Designing a minibinder against a Paenibacillus DUF4183 protein

The target is a DUF4183 domain-containing protein from Paenibacillus, possibly just one domain of it. Its site spans several strands and neighbouring loops, mixing hydrophobic and polar side chains. All structures and binding effects here are predicted by computation, not measured in a laboratory.

Target: MLPTAARYFYMPETDLDLTESAAVAVSQFTNDEGDAVADFSTLGPNSFSNLYINGIIQPGNSYSVNPSELYFPPQSTTIYAGTPIVLETVQLTANVTV

Starting binder, 78 residues: SYIELISYEIVELYEDDDGEYYVVFRLAYRRDGSDKIEEIDMEVQLLKDVFELLKKYPDVMQQNMFPAIQNLLQEYLS

Predicted complex (target, then binder):
Amino acid sequence: MLPTAARYFYMPETDLDLTESAAVAVSQFTNDEGDAVADFSTLGPNSFSNLYINGIIQPGNSYSVNPSELYFPPQSTTIYAGTPIVLETVQLTANVTV
Amino acid sequence: SYIELISYEIVELYEDDDGEYYVVFRLAYRRDGSDKIEEIDMEVQLLKDVFELLKKYPDVMQQNMFPAIQNLLQEYLS
Repeated sequence: MLPTAARYFYMPETDLDLTESAAVAVSQFTNDEGDAVADFSTLGPNSFSNLYINGIIQPGNSYSVNPSELYFPPQSTTIYAGTPIVLETVQLTANVTV
Repeated sequence: SYIELISYEIVELYEDDDGEYYVVFRLAYRRDGSDKIEEIDMEVQLLKDVFELLKKYPDVMQQNMFPAIQNLLQEYLS
């Protein structure tokens, strides 16, 4: 069974201040086709996400994702307007070796 | 029974003869209610970009992958 991935794109039009948390609704993202997104459909129990802010991969504890939003807990960071944000969801499969 | 993934490390990263990418993780885990730490090796097929990220940023990628690896282990041992 092959691994799969989906990518979701967002670029804020104004600065995104994270000091008191922030959430970006899934409807603000577009997919690889440039279409609006209804949910982050590749989230599942065997999945993980990669988040890129300005092309820099983010540690998993700096954000969370559910099917309806990307959430940033409070942190001393501003994401400036025009910064590309890419969320990638990856579905894994595995074989276990004993 | 419930399985708790404690930690895991990269044992091997490789590309096979067909050009497919893999990682072998050594997982340390505990069954719910037990003090004993058990180990198992898990092979995961990866997309090329994930393979390259795991090579370049192993700590960040292992942090990001942890919940998926936890769930895969739970499914296997259940």

The binder pairs its third strand with a target strand and lays two helices across the site. Each candidate is made from, and compared with, the best design so far, the incumbent. Edits are always to the binder.

The first candidate combines Leu46→Met, Met65→Leu, Asn71→Tyr and Glu75→Lys. Leu46 grazes the target, Met65 contacts target Phe48, and Asn71 and Glu75 hydrogen-bond to target Asn46. The modelled interface deteriorates sharply. Met46, Leu65 and Tyr71 all find packing, but both bonds to Asn46 disappear, a plausible cause.

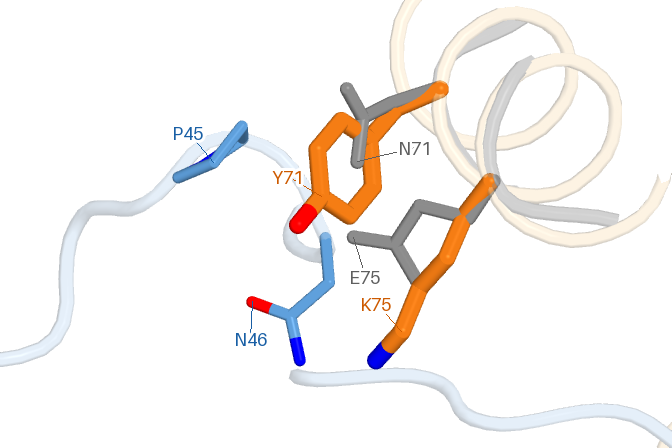
Asn71→Tyr and Glu75→Lys near target Pro45 and Asn46, with old side chains gray, new ones orange and target residues blue. Throughout, dashed lines are the polar contacts of just the one model drawn; the text follows the consensus of the predictions, so the two can differ.

Next come Met42→Glu and Asp49→Asn. Strand residue Met42 rests on target Ala94 and Val96, while Asp49, in the first helix, sits near the like-charged target Glu88. The result is a large deterioration. Asn49 bonds to Glu88, but Glu42 holds no steady contact, probably because a carboxylate suits that hydrophobic patch poorly.

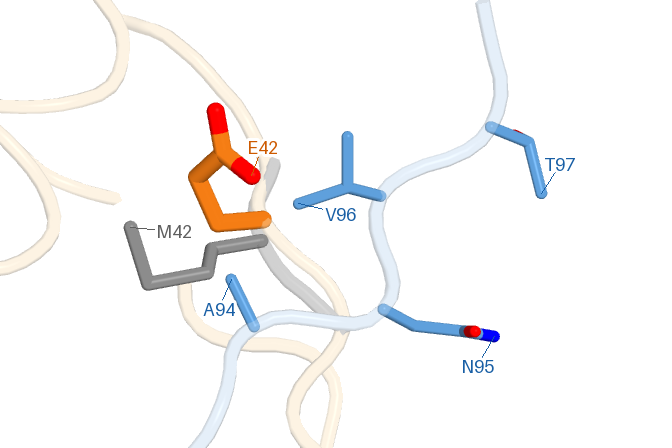
Met42→Glu beside target Ala94, Asn95, Val96 and Thr97.

Gln45→Glu and Val60→Tyr change residues touching target Pro3 and Ile57, respectively. The modelled interface deteriorates. Glu45 keeps its contact and Tyr60 adds target Gln58 and Pro59, but binder Asn64 loses a hydrogen bond. The bigger ring may displace the second helix.

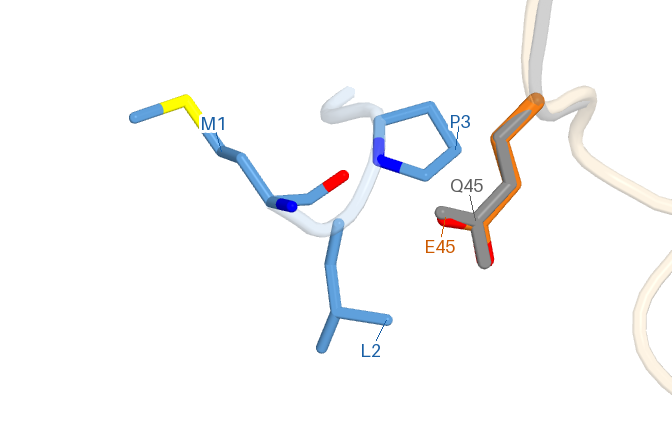
Gln45→Glu beside target Met1, Leu2 and Pro3.

Met61→Trp and Tyr76→Trp both alter the second helix, where Met61 lies against target Phe48 and Asn50, and Tyr76 against target Val96. The model deteriorates badly and gives no reliable binding arrangement. Crowding is possible, but there are no trustworthy contacts to show it.

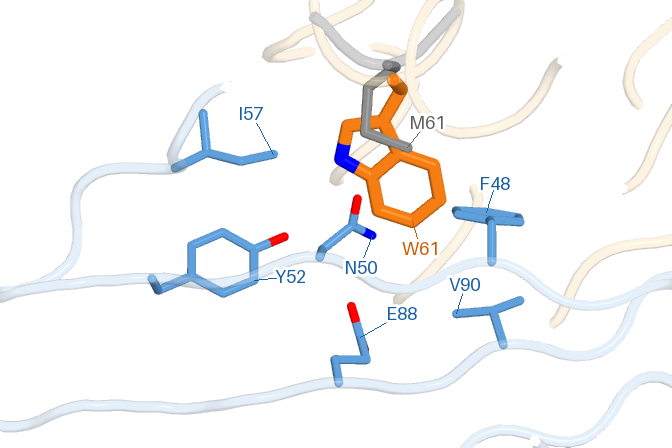
Met61→Trp with target Phe48, Asn50, Tyr52, Ile57, Glu88 and Val90.

Asp49→Lys reverses the charge near target Glu88, and Glu75→Asn shortens a hydrogen-bond partner of target Asn46. The modelled interface is essentially unchanged, and the incumbent stays. Lys49 forms a salt bridge while Asn75 hardly reaches Asn46, so gain and loss may cancel.

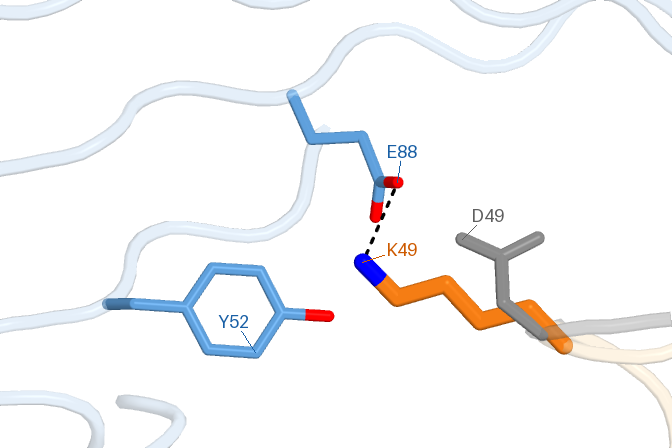
Asp49→Lys near target Tyr52 and Glu88.

Ala68→Pro comes with Asn71→Val. Ala68 nestles against target Asn46, Ser47 and Phe48, and Asn71 bonds to that same Asn46. A steep deterioration follows. Pro68 adds target Leu92, but binder positions 71 and 75 both lose their bonds to Asn46. Proline may also distort the helix.

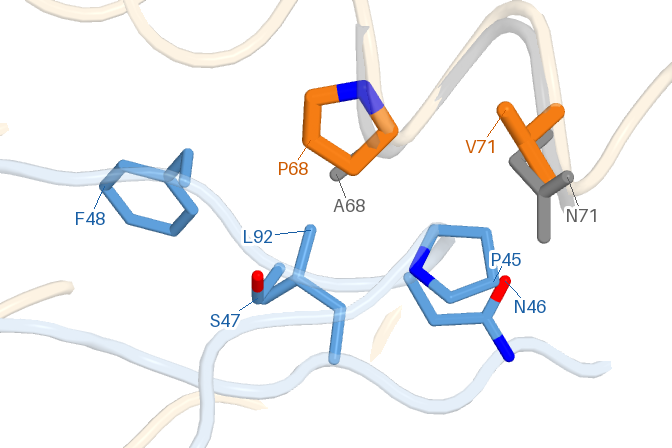
Ala68→Pro and Asn71→Val against target Pro45, Asn46, Ser47, Phe48 and Leu92.

Asp49→His replaces the acid facing target Glu88, and Asn64→Lys replaces a residue bonded to target Asn50 and the Gly60 backbone. The modelled interface improves, making this the incumbent. His49 packs against and bonds to Glu88. Lys64 bonds to target Tyr63 and the backbones of Ser49 and Gln58. Both relief of repulsion and lysine's reach could contribute.

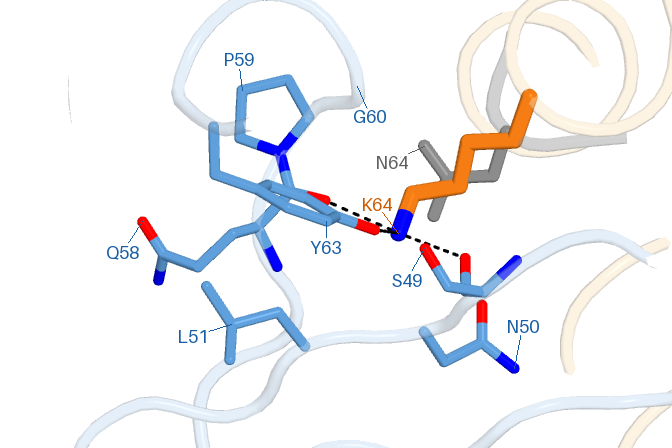
Asn64→Lys among target Ser49, Asn50, Gln58, Pro59, Gly60 and Tyr63.

Another candidate carries Glu43→Asp, Lys64→Phe, Glu75→Met and Tyr76→Glu. Glu43 pairs with the target Asn95 backbone, Lys64 has its new bonds, and Glu75 and Tyr76 meet target Asn46 and Val96. The modelled interface deteriorates severely, leaving no dependable placement. Phenylalanine cannot supply lysine's hydrogen bonds, though the cause remains uncertain.

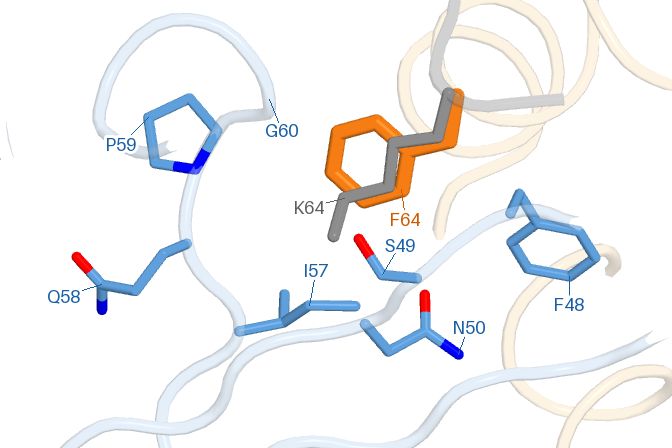
Lys64→Phe near target Phe48, Ser49, Asn50, Gln58, Pro59 and Gly60.

Ile6→Val changes a residue with no steady target contact, and Leu53→Gln a first-helix residue touching target Ile57. Here the modelled interface improves, and both edits carry forward. Val6 stays off the target, while Gln53 keeps Ile57 and bonds to target Asn50 and Tyr52. Its amide likely suits this partly polar surface.

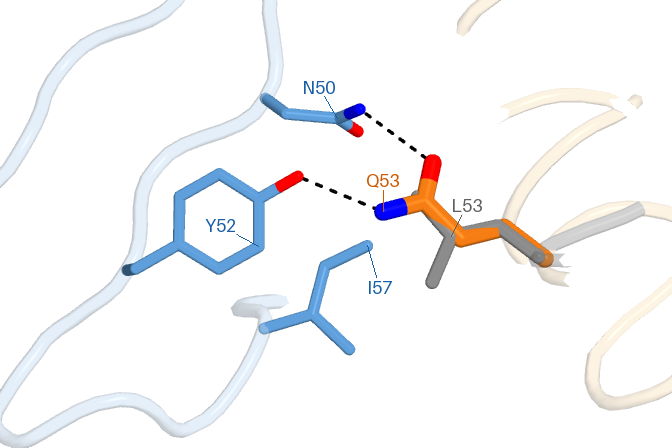
Leu53→Gln beside target Asn50, Tyr52 and Ile57.

Val11→Lys, Ile40→Ala, Glu43→Leu and Val60→Leu arrive together. Val11 is off the interface, Ile40 touches target Val96, Glu43 pairs with target Asn95, and Val60 now only brushes its target neighbours. The modelled interface improves, so all four join the incumbent. Ala40 meets target Val98, Leu43 preserves the pairing, Leu60 covers target Ile57 and Pro59, and binder Tyr76 bonds to the target Val96 backbone. A closer fit is plausible, but no single edit can be credited.

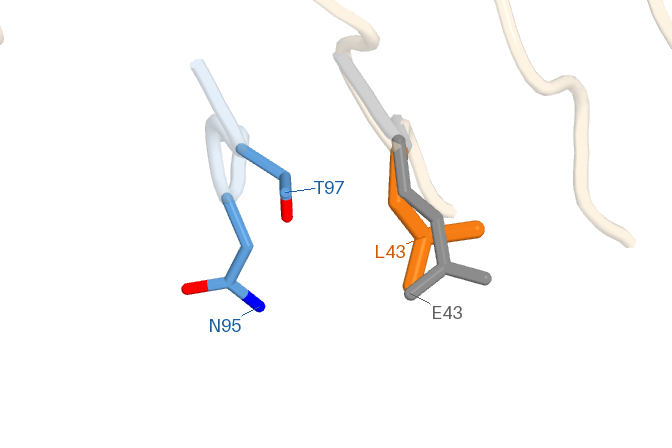
Glu43→Leu opposite target Asn95 and Thr97.

Then come Glu39→Gln and Lys64→Thr. Glu39 grazes target Val98, while Lys64 now bonds to target Asn50 and the Ser49 and Gln58 backbones. This pair makes the modelled interface deteriorate. Gln39 stays peripheral and Thr64 touches only target Phe48, apparently too short for lysine's partners.

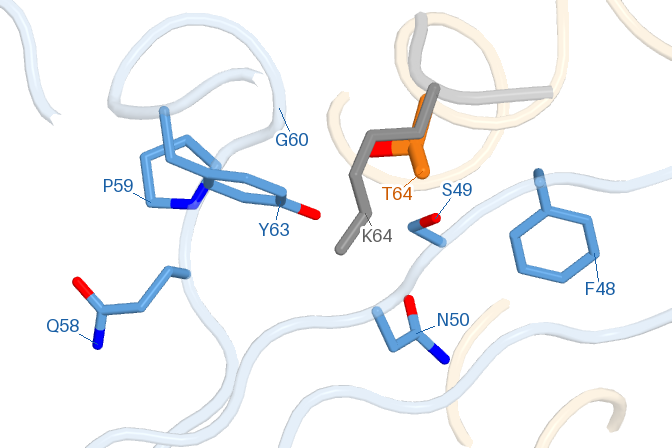
Lys64→Thr near target Phe48, Ser49, Asn50, Gln58 and Tyr63.

Asp41→Asn, Gln45→Tyr, Lys64→Arg and Tyr76→Asn alter residues that contact, respectively, the target's Thr97 backbone, Pro3, polar cluster around Ser49, and Val96. The modelled interface deteriorates. Positions 41 and 45 keep their contacts, and Arg64 bonds to target Ser49, Gly60 and Tyr63 but misses Asn50 and Gln58. Asn76 loses tyrosine's backbone bond. Either loss could matter.

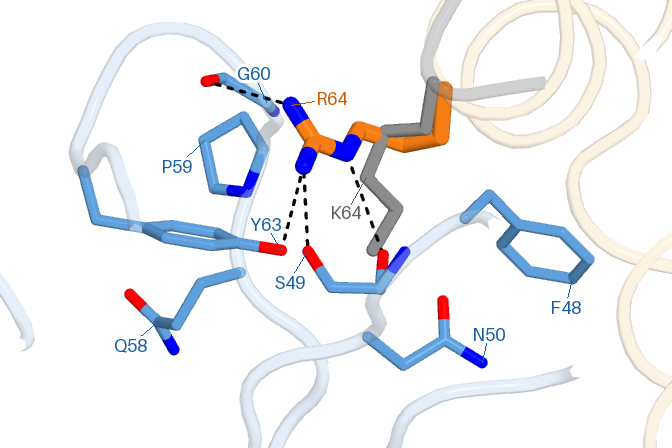
Lys64→Arg among target Ser49, Asn50, Gln58, Gly60 and Tyr63.

Glu39→Lys and Glu75→Ile replace acids that brush target Val98 and bond to target Asn46, respectively. The modelled interface holds about level, and the incumbent stays. Both new residues barely reach the target, suggesting that the Glu75 bond is dispensable.

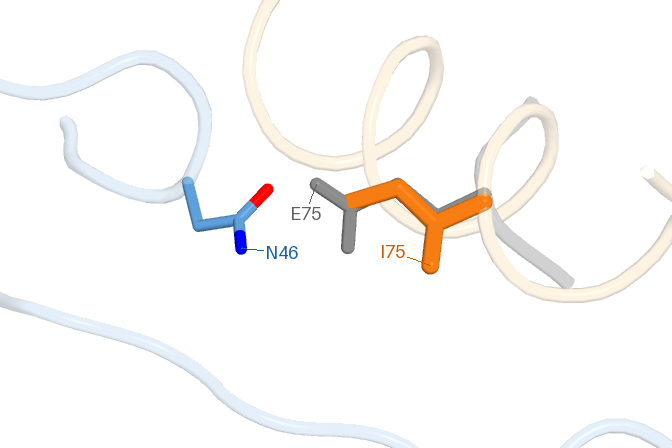
Glu75→Ile beside target Asn46.

Gln53→Trp and Met65→Phe put rings where Gln53 bonds to target Asn50 and Tyr52 and Met65 touches target Phe48. The modelled interface deteriorates greatly. Trp53 retains Tyr52 and Phe65 adds target Leu92, but binder positions 53 and 64 both lose their bonds to Asn50, perhaps through crowding.

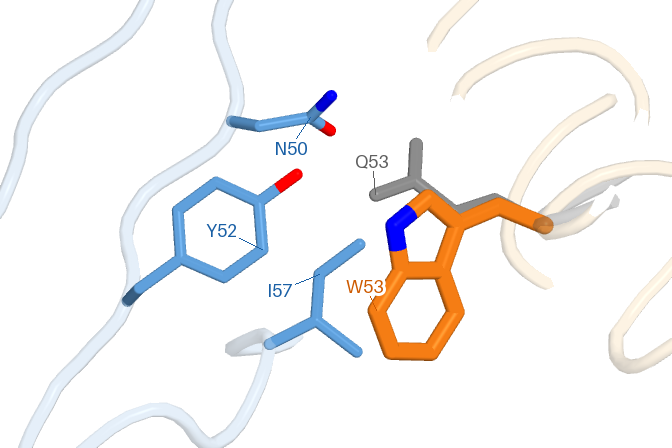
Gln53→Trp beside target Asn50, Tyr52 and Ile57.

Asp41→Leu, Lys64→Tyr, Ala68→Val and Tyr76→Leu replace residues that meet, respectively, the target's Thr97 backbone, Ser49 cluster, Asn46 and Ser47, and Val96. The deterioration is large. Leu41 keeps its pairing and Val68 and Leu76 touch more residues, but Tyr64 misses target Ser49 and Asn50, and binder Met42, Val50 and Gln53 each lose packing. Added bulk may unseat the helices.

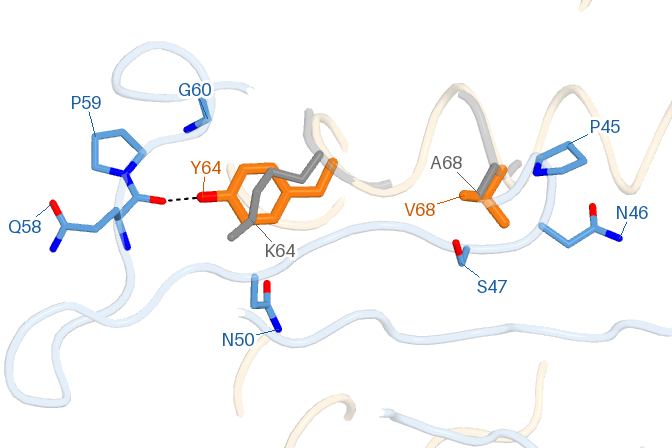
Lys64→Tyr and Ala68→Val near target Asn46, Ser47, Asn50, Gln58, Pro59 and Gly60.

Asp41→Glu lengthens a residue paired with target Thr97, and Val50→Phe enlarges one resting on target Phe48 and Val90. Here the modelled interface deteriorates heavily. Glu41 keeps the pairing, whereas Phe50 trades Phe48 for target Ala5 and Glu88, suggesting that the ring cannot fit valine's space.

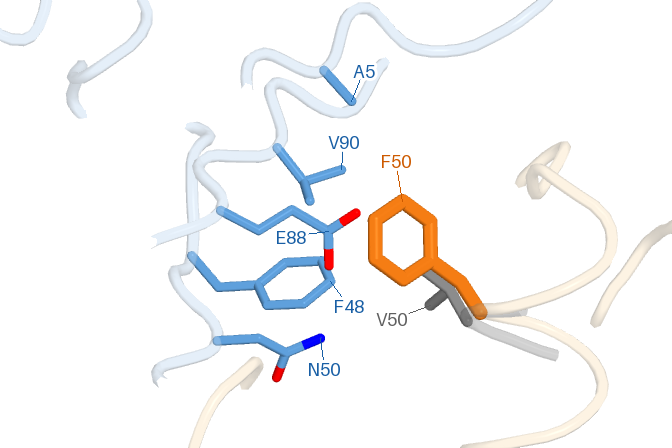
Val50→Phe among target Ala5, Phe48, Asn50, Glu88 and Val90.

Leu46→Asn, Gln53→Asn, Glu75→Leu and Tyr76→Met affect a marginal loop contact and three residues bonded to the target: Gln53 to Asn50 and Tyr52, Glu75 to Asn46, and Tyr76 to Val96. The modelled interface deteriorates sharply. Of those bonds only the one to Tyr52 survives, and binder Leu72 loses target Thr93 and Ala94. These losses probably outweigh the packing gained by Met76.

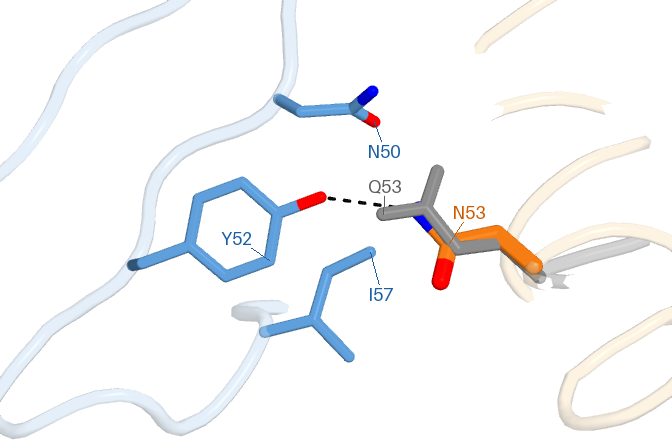
Gln53→Asn beside target Asn50, Tyr52 and Ile57.

The best design therefore carries Ile6→Val, Val11→Lys, Ile40→Ala, Glu43→Leu, Asp49→His, Leu53→Gln, Val60→Leu and Asn64→Lys. Its modelled interface is confidently predicted and much improved over the start.

Final sequence: SYIELVSYEIKELYEDDDGEYYVVFRLAYRRDGSDKIEEADMLVQLLKHVFEQLKKYPDLMQQKMFPAIQNLLQEYLS

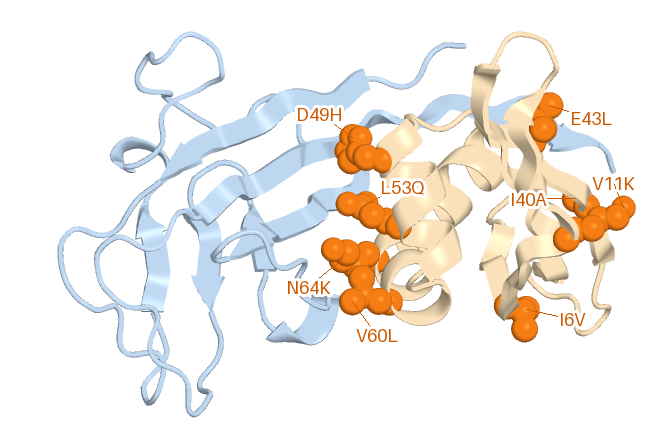
The final complex, with the target pale blue, the binder pale orange and side chains that differ from the start as orange spheres.

Because edits came in groups, the preferences at single positions are inferences. The predictions favor backbone pairing from binder positions 41 and 43 to target Thr97 and Asn95, with hydrophobic Met42 between them. They favor moderately sized hydrophobic residues on the helices: Val50, Met61 and Met65 around target Phe48, Leu60 on target Ile57 and Pro59, and Leu72 on target Leu92 and Ala94, with little Ala68 at the close approach.

For the polar contacts, the predictions favor His49 opposite target Glu88, Gln53 and Lys64 converging on target Asn50, Asn71 on target Asn46, and Tyr76 reaching the target Val96 backbone. Binder positions 39 and 75 look tolerant. The things to avoid appear to be an acid at 42 or 49, proline or extra bulk at 68, shortening 53 or 64, and aromatic rings at 50, 53, 60, 61 or 64.